An aspartate in a loop of the target, an ArsR family transcriptional regulator from a Nitrososphaerota archaeon, gathers a cluster of hydrogen bonds from the starting nanobody. All structures here come from models, and all binding effects are predicted from them rather than measured.

Target sequence: MENQKIKKAILTAMADPEMVNIINSTMYQSKSVYDIIMETKMPHTTAYRKIKWLVEQDLLVVDRICITDEGKKYSLFLSVFRSIVVKYENMKIVIETEQNIDPVNRLTERFFSL

Starting nanobody: EVQLVESGGGQVETGGSLRLSCQASGSTEPPSLSAWFRQRPGKEREFVATISRGGVLITYGSSVKGRFTISRDNAKSTVYLQMNSLKPEDTAVYYCYAAYFGGGSWGQGTQVTVSS

Co-folded model of the target and the binder:
């Protein structure tokens, strides 16, 4: 993804309180759509649409795949960034980020999931 | 269901290069995360490299950093691993992995053998 495209996506997400809530919900722990809905209290249709958009923009990632006791699969989502700082300096927007993910541990989870 | 097929493995001498490809079929969208793992003889499967859907997140295992490059071509549904400055310890079966919104898939693996 081009640097300008990710900057625009970050600014768009930061301007949307519901997207900010999704990012906050998934910053320190990967969560399912159900868990995000329960924590943020947003409507299911809204949550699904915005989570999908955040994944498309590379602001969320599918961190791991879980399997229920009944054998159904579901995804856990994690914020790509641990921190986002937007600055307006020298007549320019500057975005500083700290990445959040360790995909090695997340990608192998299906061997350890119950 | 998504199927992943690795290609580009083979034999190469120390210091040589290979490019692995992982082509996906059965999905209409790019994966959220793509990765390469490898299994060296007598060892557990280990992380090699990962790339997120938009390329924002790219990480490498410490033993390959600086020598290997992961990239993707979403139009071709393909993820690449460019392997340079190969060493005998890079000898392994290389596996690709893709995580989608609804689940993940592993490829069957491709053998890379680096002779001294």
């Amino acid at each position: 993804m081009e640097n300008q495209k990710i900057k625009k996506a970050i600014l768009t997400a930061m301007a949307d309180p519901e997207m900010v809530n999704i990012i906050n919900s998934t910053m320190y722990q990967s969560k399912s759509v159900y868990d995000i809905i329960m924590e943020t209290k947003m409507p299911h249709t809204t949550a699904y649409r915005k989570i999908k958009w955040l994944v498309e923009q590379d602001l969320l990632v599918v961190d791991r795949i879980c399997i229920t006791d009944e054998g159904k699969k579901y995804s856990l989502f994690l914020s790509v960034f641990r921190s986002i700082v937007v600055k307006y300096e020298n007549m320019k927007i500057v975005i500083e980020t700290e990445q959040n993910i360790d995909p090695v541990n997340r990608l192998t989870e299906r061997f350890f999931s119950l | 269901e998504v199927q992943l097929v690795e290609s580009g493995g083979g034999q190469v001498e120390t210091g040589g290069s290979l490019r692995l490809s992982c082509q996906a079929s059965g999905s209409t969208e790019p994966p959220s995360l793509s990765a390469w793992f490898r299994q060296r003889p007598g060892k557990e499967r280990e992380f090699v490299a990962t790339i997120s859907r938009g390329g924002v997140l790219i990480t490498y295992g410490s033993s390959v950093k600086g020598r290997f490059t992961i990239s993707r071509d979403n139009a071709k549904s393909t993820v690449y691993l460019q392997m340079n400055s190969l060493k005998p310890e890079d000898t392994a079966v290389y596996y690709c992995y893709a995580a989608y919104f609804g689940g993940g898939s592993w490829g069957q693996g491709t053998q890379v053998t680096v002779s001294s």

That aspartate, Asp58, meets the binder's CDR2 loop. CDR1 lies against the target strand bearing Val61 and Val62, while CDR3 reaches target Lys52, Ser75 and Phe77. Numbering is sequential along each chain, and every substitution is in the binder.

## Variant 1

What do p.Ser32Met in CDR1 and p.Tyr97Ser in the framework do to the starting design?

Prediction: Binding weakens. Binder Ser32 originally rests against target Val62 and hydrogen-bonds to its backbone, while Tyr97 only grazes target Ile65. Methionine lacks serine's hydroxyl, a possible cause, but the variant cannot be placed reliably.

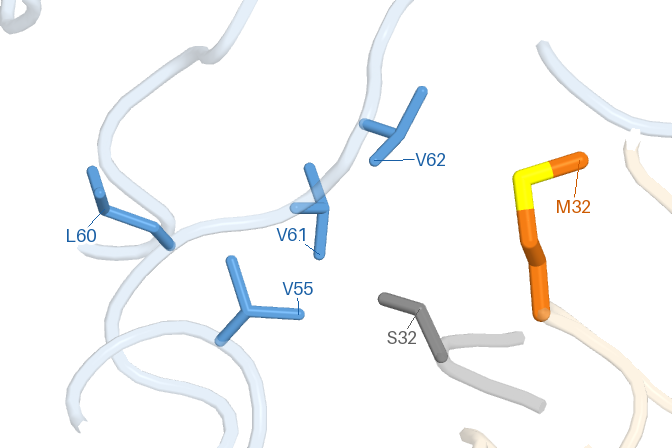
The p.Ser32Met site, with the old side chain gray, the new one orange, and target Val55, Leu60, Val61 and Val62 blue. The close-ups each come from a single predicted structure, whose polar contacts are dashed; the text follows the consensus of the predictions, so the two can differ.

## Variant 2

How does p.Ser32Ile fare alongside p.Gly103Trp in CDR3?

Prediction: Computed binding goes down sharply. Isoleucine also lacks the hydroxyl, and tryptophan adds bulk where glycine skims target Ile65 and Ser75. Either could disturb the fit, and no dependable pose shows which.

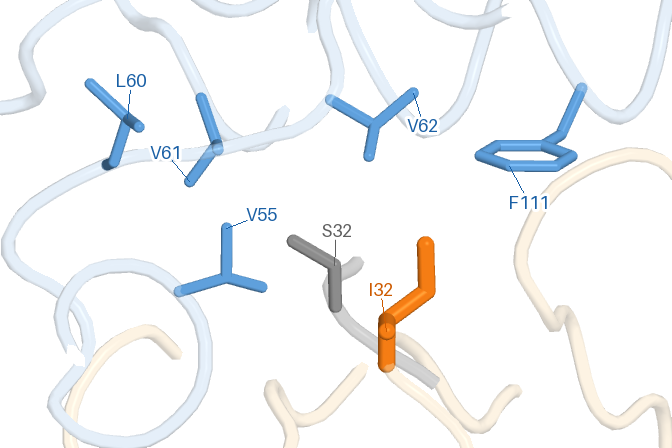
The p.Ser32Ile substitution near target Val61 and Val62.

## Variant 3

What follows from p.Val56Ala in CDR2 with p.Ala99Leu in CDR3?

Prediction: The modelled interface deteriorates greatly. In the current lead, Val56 touches target Ile6, Asp58 and Phe81, and Ala99 sits against target Val62. Leucine may be too large for alanine's space, though the new contacts are uncertain.

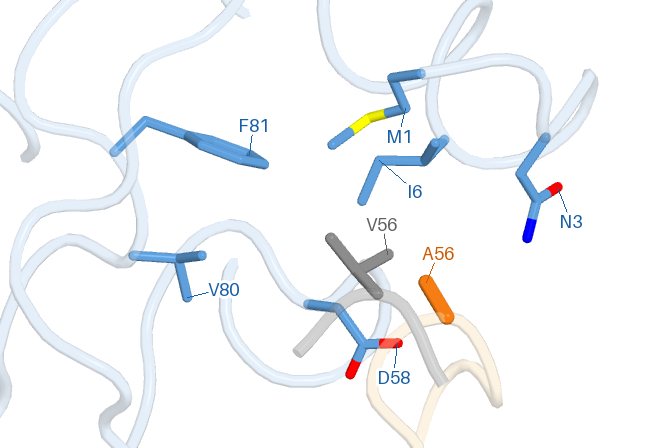
The p.Val56Ala substitution beside target Ile6, Asp58 and Phe81.

## Variant 4

What if p.Ser32Arg accompanies p.Gly54Phe in CDR2?

Prediction: Binding is expected to be much weaker. Large side chains replace small residues that hydrogen-bond to target Val62 and Asp58, respectively. Crowding is plausible, but the model settles on no convincing arrangement.

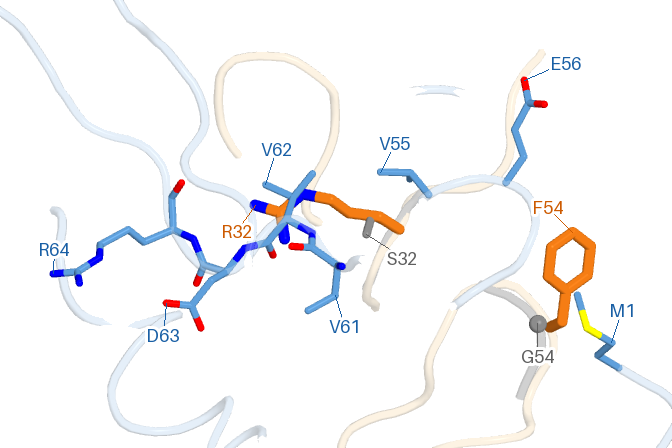
The p.Ser32Arg and p.Gly54Phe substitutions laid onto the earlier design's pose, near target Glu56 and Val62.

## Variant 5

How does CDR3 respond to p.Ala99Ile and p.Phe101Arg?

Prediction: The pair is predicted to weaken binding severely. Binder Phe101 normally nestles among target Tyr48, Ile51, Lys52 and Phe77. Arginine may suit this largely hydrophobic, lysine-edged patch poorly, and isoleucine may crowd target Val62. Neither idea can be checked without a reliable pose.

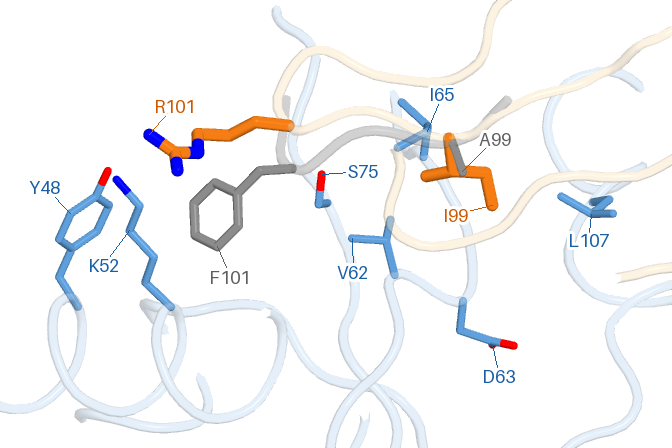
The p.Phe101Arg and p.Ala99Ile substitutions overlaid on the earlier design's pose, near target Tyr48, Lys52 and Val62.

## Variant 6

What does p.Thr59Asp in CDR2 do alone?

Prediction: Computed binding is essentially unchanged, and the starting design remains the current lead. Threonine brushes target Pro103, and aspartate brushes Pro103 and Val104. Such light contact probably leaves the added charge little influence.

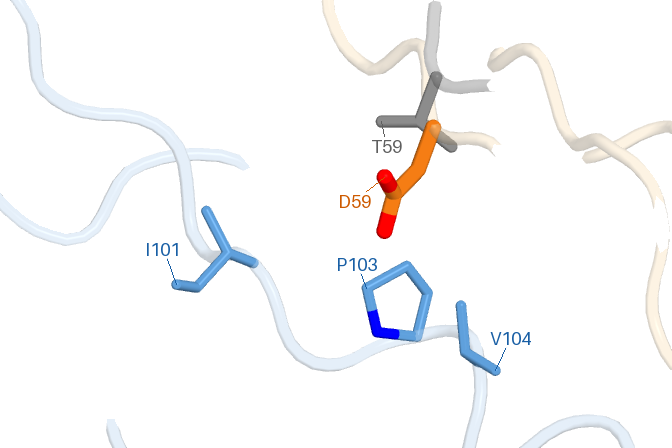
The p.Thr59Asp substitution near target Ile101, Pro103 and Val104.

## Variant 7

What comes of p.Leu33Tyr in CDR1 with p.Thr50Pro and p.Leu57Gly in CDR2?

Prediction: The modelled interface deteriorates badly, leaving the binder's placement unclear. Beforehand, its Leu33 meets target Val61, its Leu57 meets target Ile101, and its Thr50 just reaches target Pro103. Tyrosine adds bulk, glycine removes a hydrophobic side chain and proline constrains the backbone, so any could contribute.

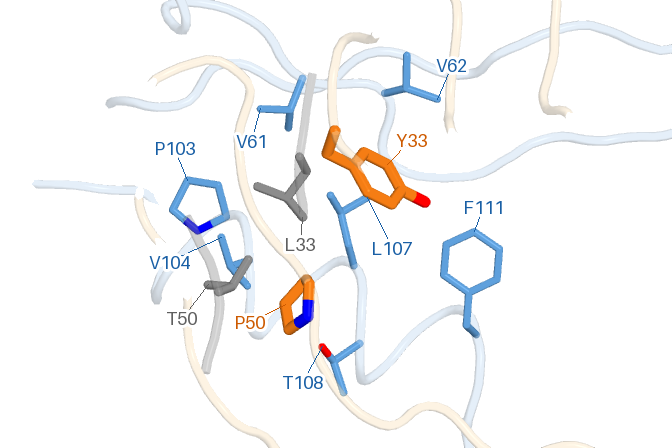
The p.Leu33Tyr and p.Thr50Pro substitutions near target Val61, Pro103 and Leu107.

## Variant 8

What is the effect of p.Gly104His in CDR3?

Prediction: Computed binding goes up, making this the current lead. Histidine lies against target Ile65, which glycine hardly reaches, so covering that hydrophobic side chain probably helps. The backbone hydrogen bond to target Ser75 also shifts from binder Phe101 to Gly102.

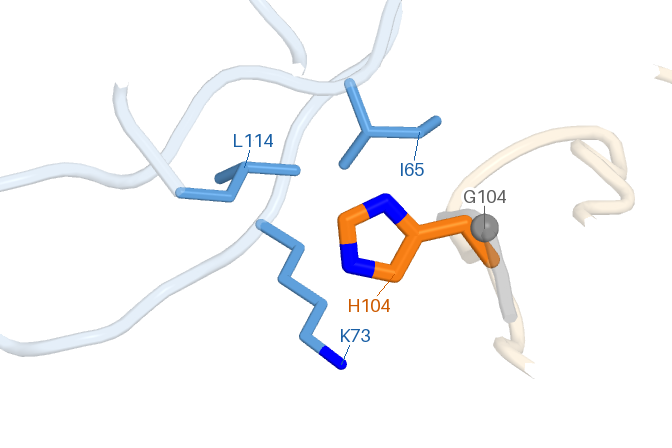
The p.Gly104His substitution beside target Ile65, Lys73 and Leu114.

## Variant 9

How do p.Leu33Ser and the CDR2 substitution p.Ser52Thr compare with the current lead?

Prediction: They are predicted to weaken binding. Threonine keeps the hydrogen bond to target Asp58, but serine gives up most of leucine's contact with target Val61. Binder Val56 also loses contact with target Val80 and its backbone bond to target Gln99. These losses apparently outweigh a new salt bridge from binder Glu29 to target Lys52 and packing of binder Thr50 against target Pro103.

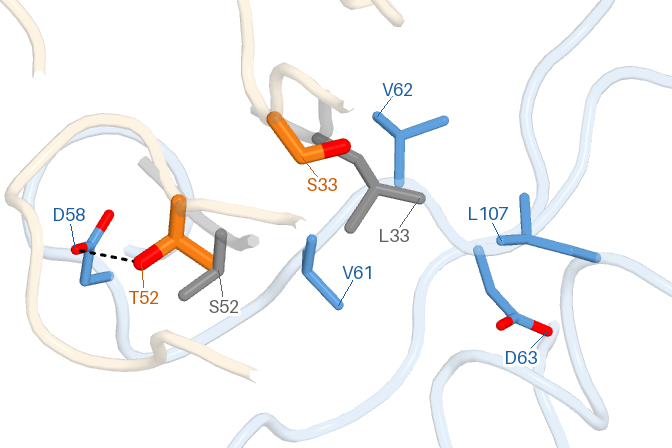
The p.Leu33Ser and p.Ser52Thr substitutions near target Asp58 and Val61.

## Variant 10

What happens when p.Thr59Asp returns with p.Phe101Ile?

Prediction: The modelled interface improves, and both substitutions join the current lead. Isoleucine keeps phenylalanine's contacts with target Lys52 and Phe77 while trading Tyr48 for Val55, a natural partner for a branched hydrocarbon. Aspartate touches target Val104, where threonine met both Pro103 and Val104. Since p.Thr59Asp alone was neutral in the starting design, isoleucine is the likelier contributor.

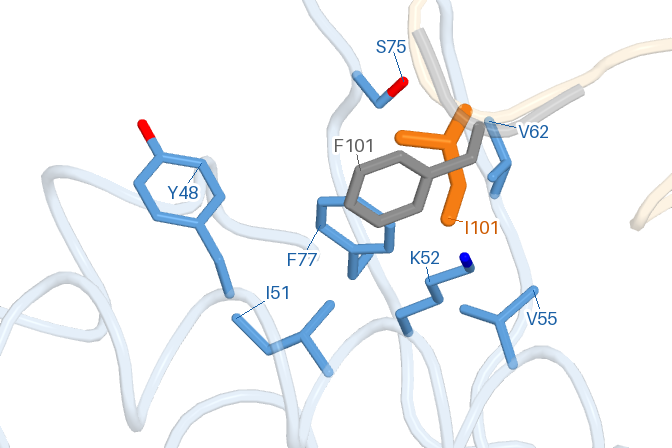
The p.Phe101Ile substitution among target Tyr48, Lys52, Val55 and Phe77.

## Variant 11

What do p.Ser32Ala, p.Arg53Lys and p.Gly54Ser do together?

Prediction: Computed binding goes down steeply, and no trustworthy pose emerges. Alanine removes the hydroxyl that bonds to target Val62, while the other changes alter CDR2 where it meets target Glu56 and Asp58. Their effects cannot be separated.

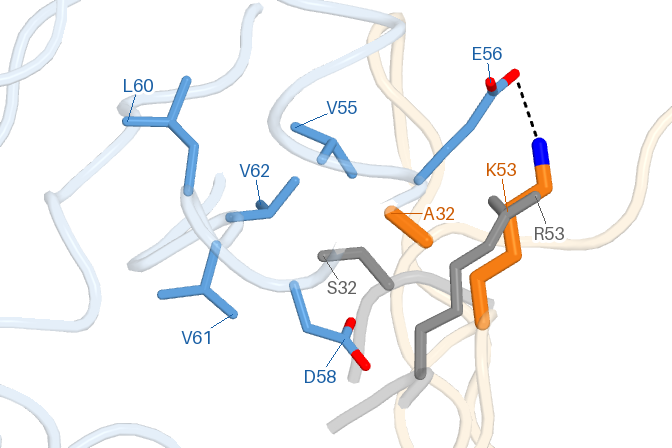
The p.Ser32Ala and p.Arg53Lys substitutions near target Glu56, Asp58 and Val62.

## Variant 12

What about p.Gly54Leu and p.Val56Ala, with the reversion p.His104Gly?

Prediction: The combination is predicted to strengthen binding and becomes the current lead. Leucine retains the backbone hydrogen bond to target Asp58 and adds packing against Gln57 and Asp58. Binder Arg53 gains its own backbone bond to that aspartate. These gains seem to outweigh alanine's lost contacts with target Ile6 and Val80 and glycine's retreat from target Ile65.

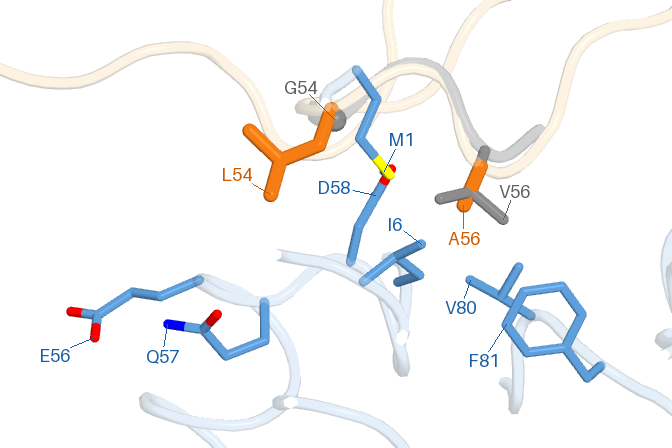
The p.Val56Ala and p.Gly54Leu substitutions near target Gln57, Asp58 and Phe81.

## Variant 13

How does p.Leu54Ser fare alone?

Prediction: Modelled binding is far weaker, with the pose unresolved. Serine probably cannot cover target Gln57 and Asp58 as leucine does. Yet glycine supports a pose without any side chain, so perhaps this loop needs either glycine's flexibility or leucine's packing.

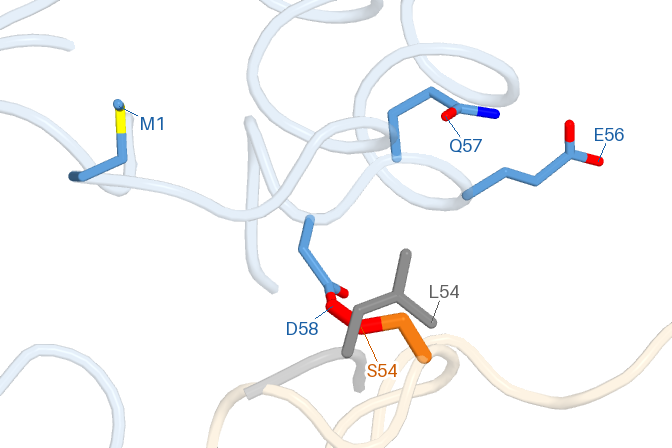
The p.Leu54Ser substitution beside target Glu56, Gln57 and Asp58.

## Variant 14

What if p.Arg53Ser accompanies p.Leu54Ser?

Prediction: The modelled interface deteriorates sharply. In the current lead, Arg53 leans on target Glu56 and bonds through its backbone to Asp58. The new contacts are unknown, but p.Leu54Ser alone could account for the result.

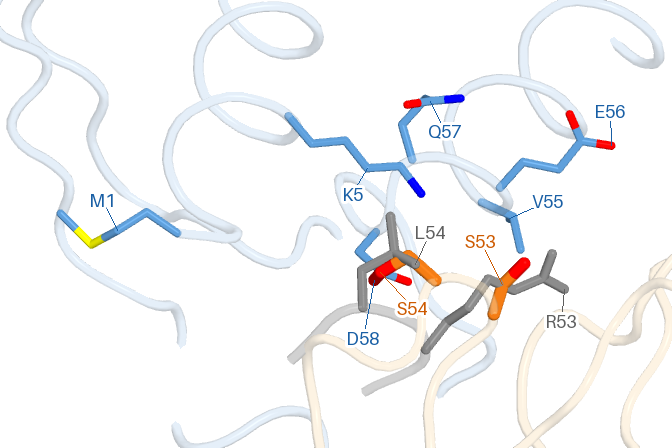
The p.Leu54Ser and p.Arg53Ser substitutions near target Glu56, Gln57 and Asp58.

## Variant 15

What changes when p.Ala56Val and p.Gly104His restore earlier residues?

Prediction: Computed binding holds about steady, and the current lead stays. Valine regains target Ile6 and Val80, and histidine regains target Ile65, without evident benefit. This variant differs from variant 10 only by Leu54, which points to leucine as the source of variant 12's gain.

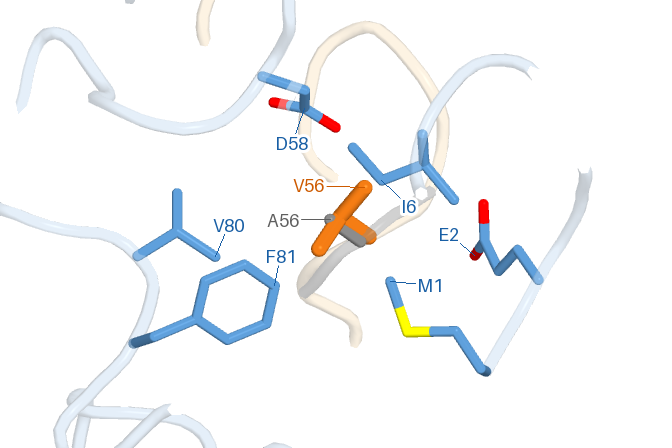
The p.Ala56Val substitution among target Ile6, Asp58, Val80 and Phe81.

## Variant 16

What results from p.Arg53Ser with p.Gly103Ala?

Prediction: Computed binding goes down. Serine keeps the backbone bond to target Asp58 and adds a side-chain bond, but loses arginine's packing against target Glu56. Alanine still grazes target Ile65 but no longer Ser75. The lost packing may matter more than the added bond, although neither substitution is isolated.

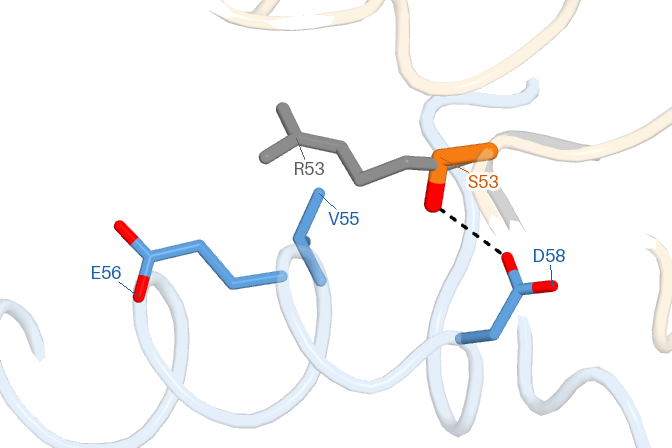
The p.Arg53Ser substitution beside target Val55, Glu56 and Asp58.

## Variant 17

How does CDR2 respond to p.Leu54Phe, p.Ala56Pro and p.Asp59Glu?

Prediction: Binding is expected to weaken greatly, and the complex cannot be modelled with confidence. Phenylalanine may fit poorly against target Gln57, while proline lacks the amide hydrogen that alanine may donate to target Asp58. Glutamate keeps a negative charge at a position near target Asp102. No single cause is established.

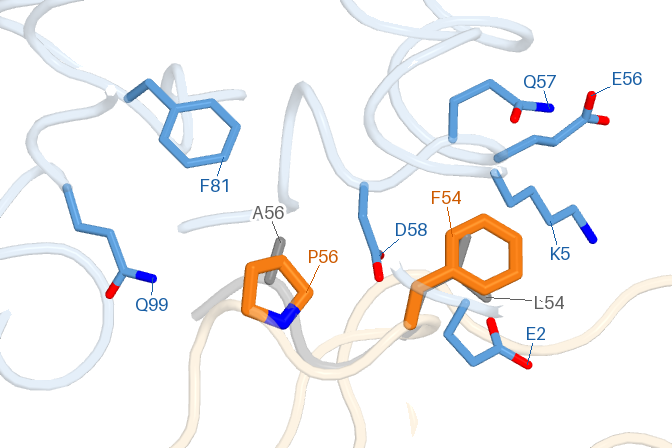
The p.Leu54Phe and p.Ala56Pro substitutions near target Gln57, Asp58 and Phe81.

## Which design comes out best?

Variant 12 does, carrying p.Gly54Leu, p.Val56Ala, p.Thr59Asp and p.Phe101Ile. Its predicted binding is far stronger than the starting design's, with moderate confidence in the modelled interface.

Final nanobody: EVQLVESGGGQVETGGSLRLSCQASGSTEPPSLSAWFRQRPGKEREFVATISRLGALIDYGSSVKGRFTISRDNAKSTVYLQMNSLKPEDTAVYYCYAAYIGGGSWGQGTQVTVSS

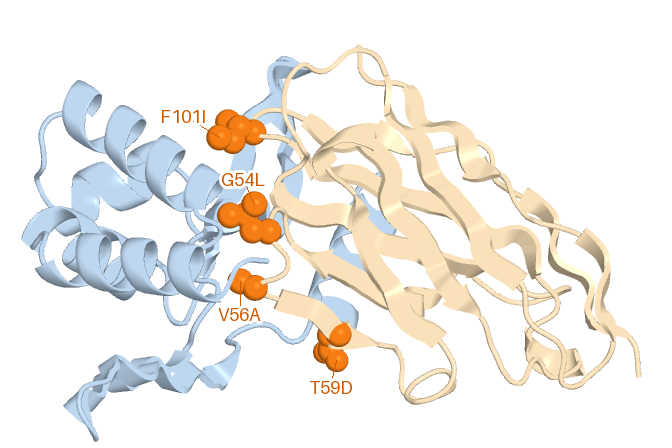
The final complex, with the target pale blue, the binder pale orange and side chains that differ from the start as orange spheres.

## What does this target want?

The predictions favor a CDR2 that surrounds target Asp58 with hydrogen bonds from Ser52 and the backbone of residues 53 to 56. They prefer leucine at binder position 54, accept alanine or valine at 56, and support keeping Arg53 against target Glu56.

They also favor a branched hydrophobic residue at binder position 101, facing target Val55 and Phe77, and the binder's small Ser32 and Ala99 beside target Val62. Framework Phe37, Phe47 and Trp106, never varied, cover the target's helical surface around Leu107 and Phe111.

The clearest thing to avoid is serine at binder position 54. Replacing Ser32 or Leu33, enlarging Ala99, placing arginine at 101 or adding proline to the binder's CDR2 also looks unfavorable in the models, though that evidence comes only from combined substitutions.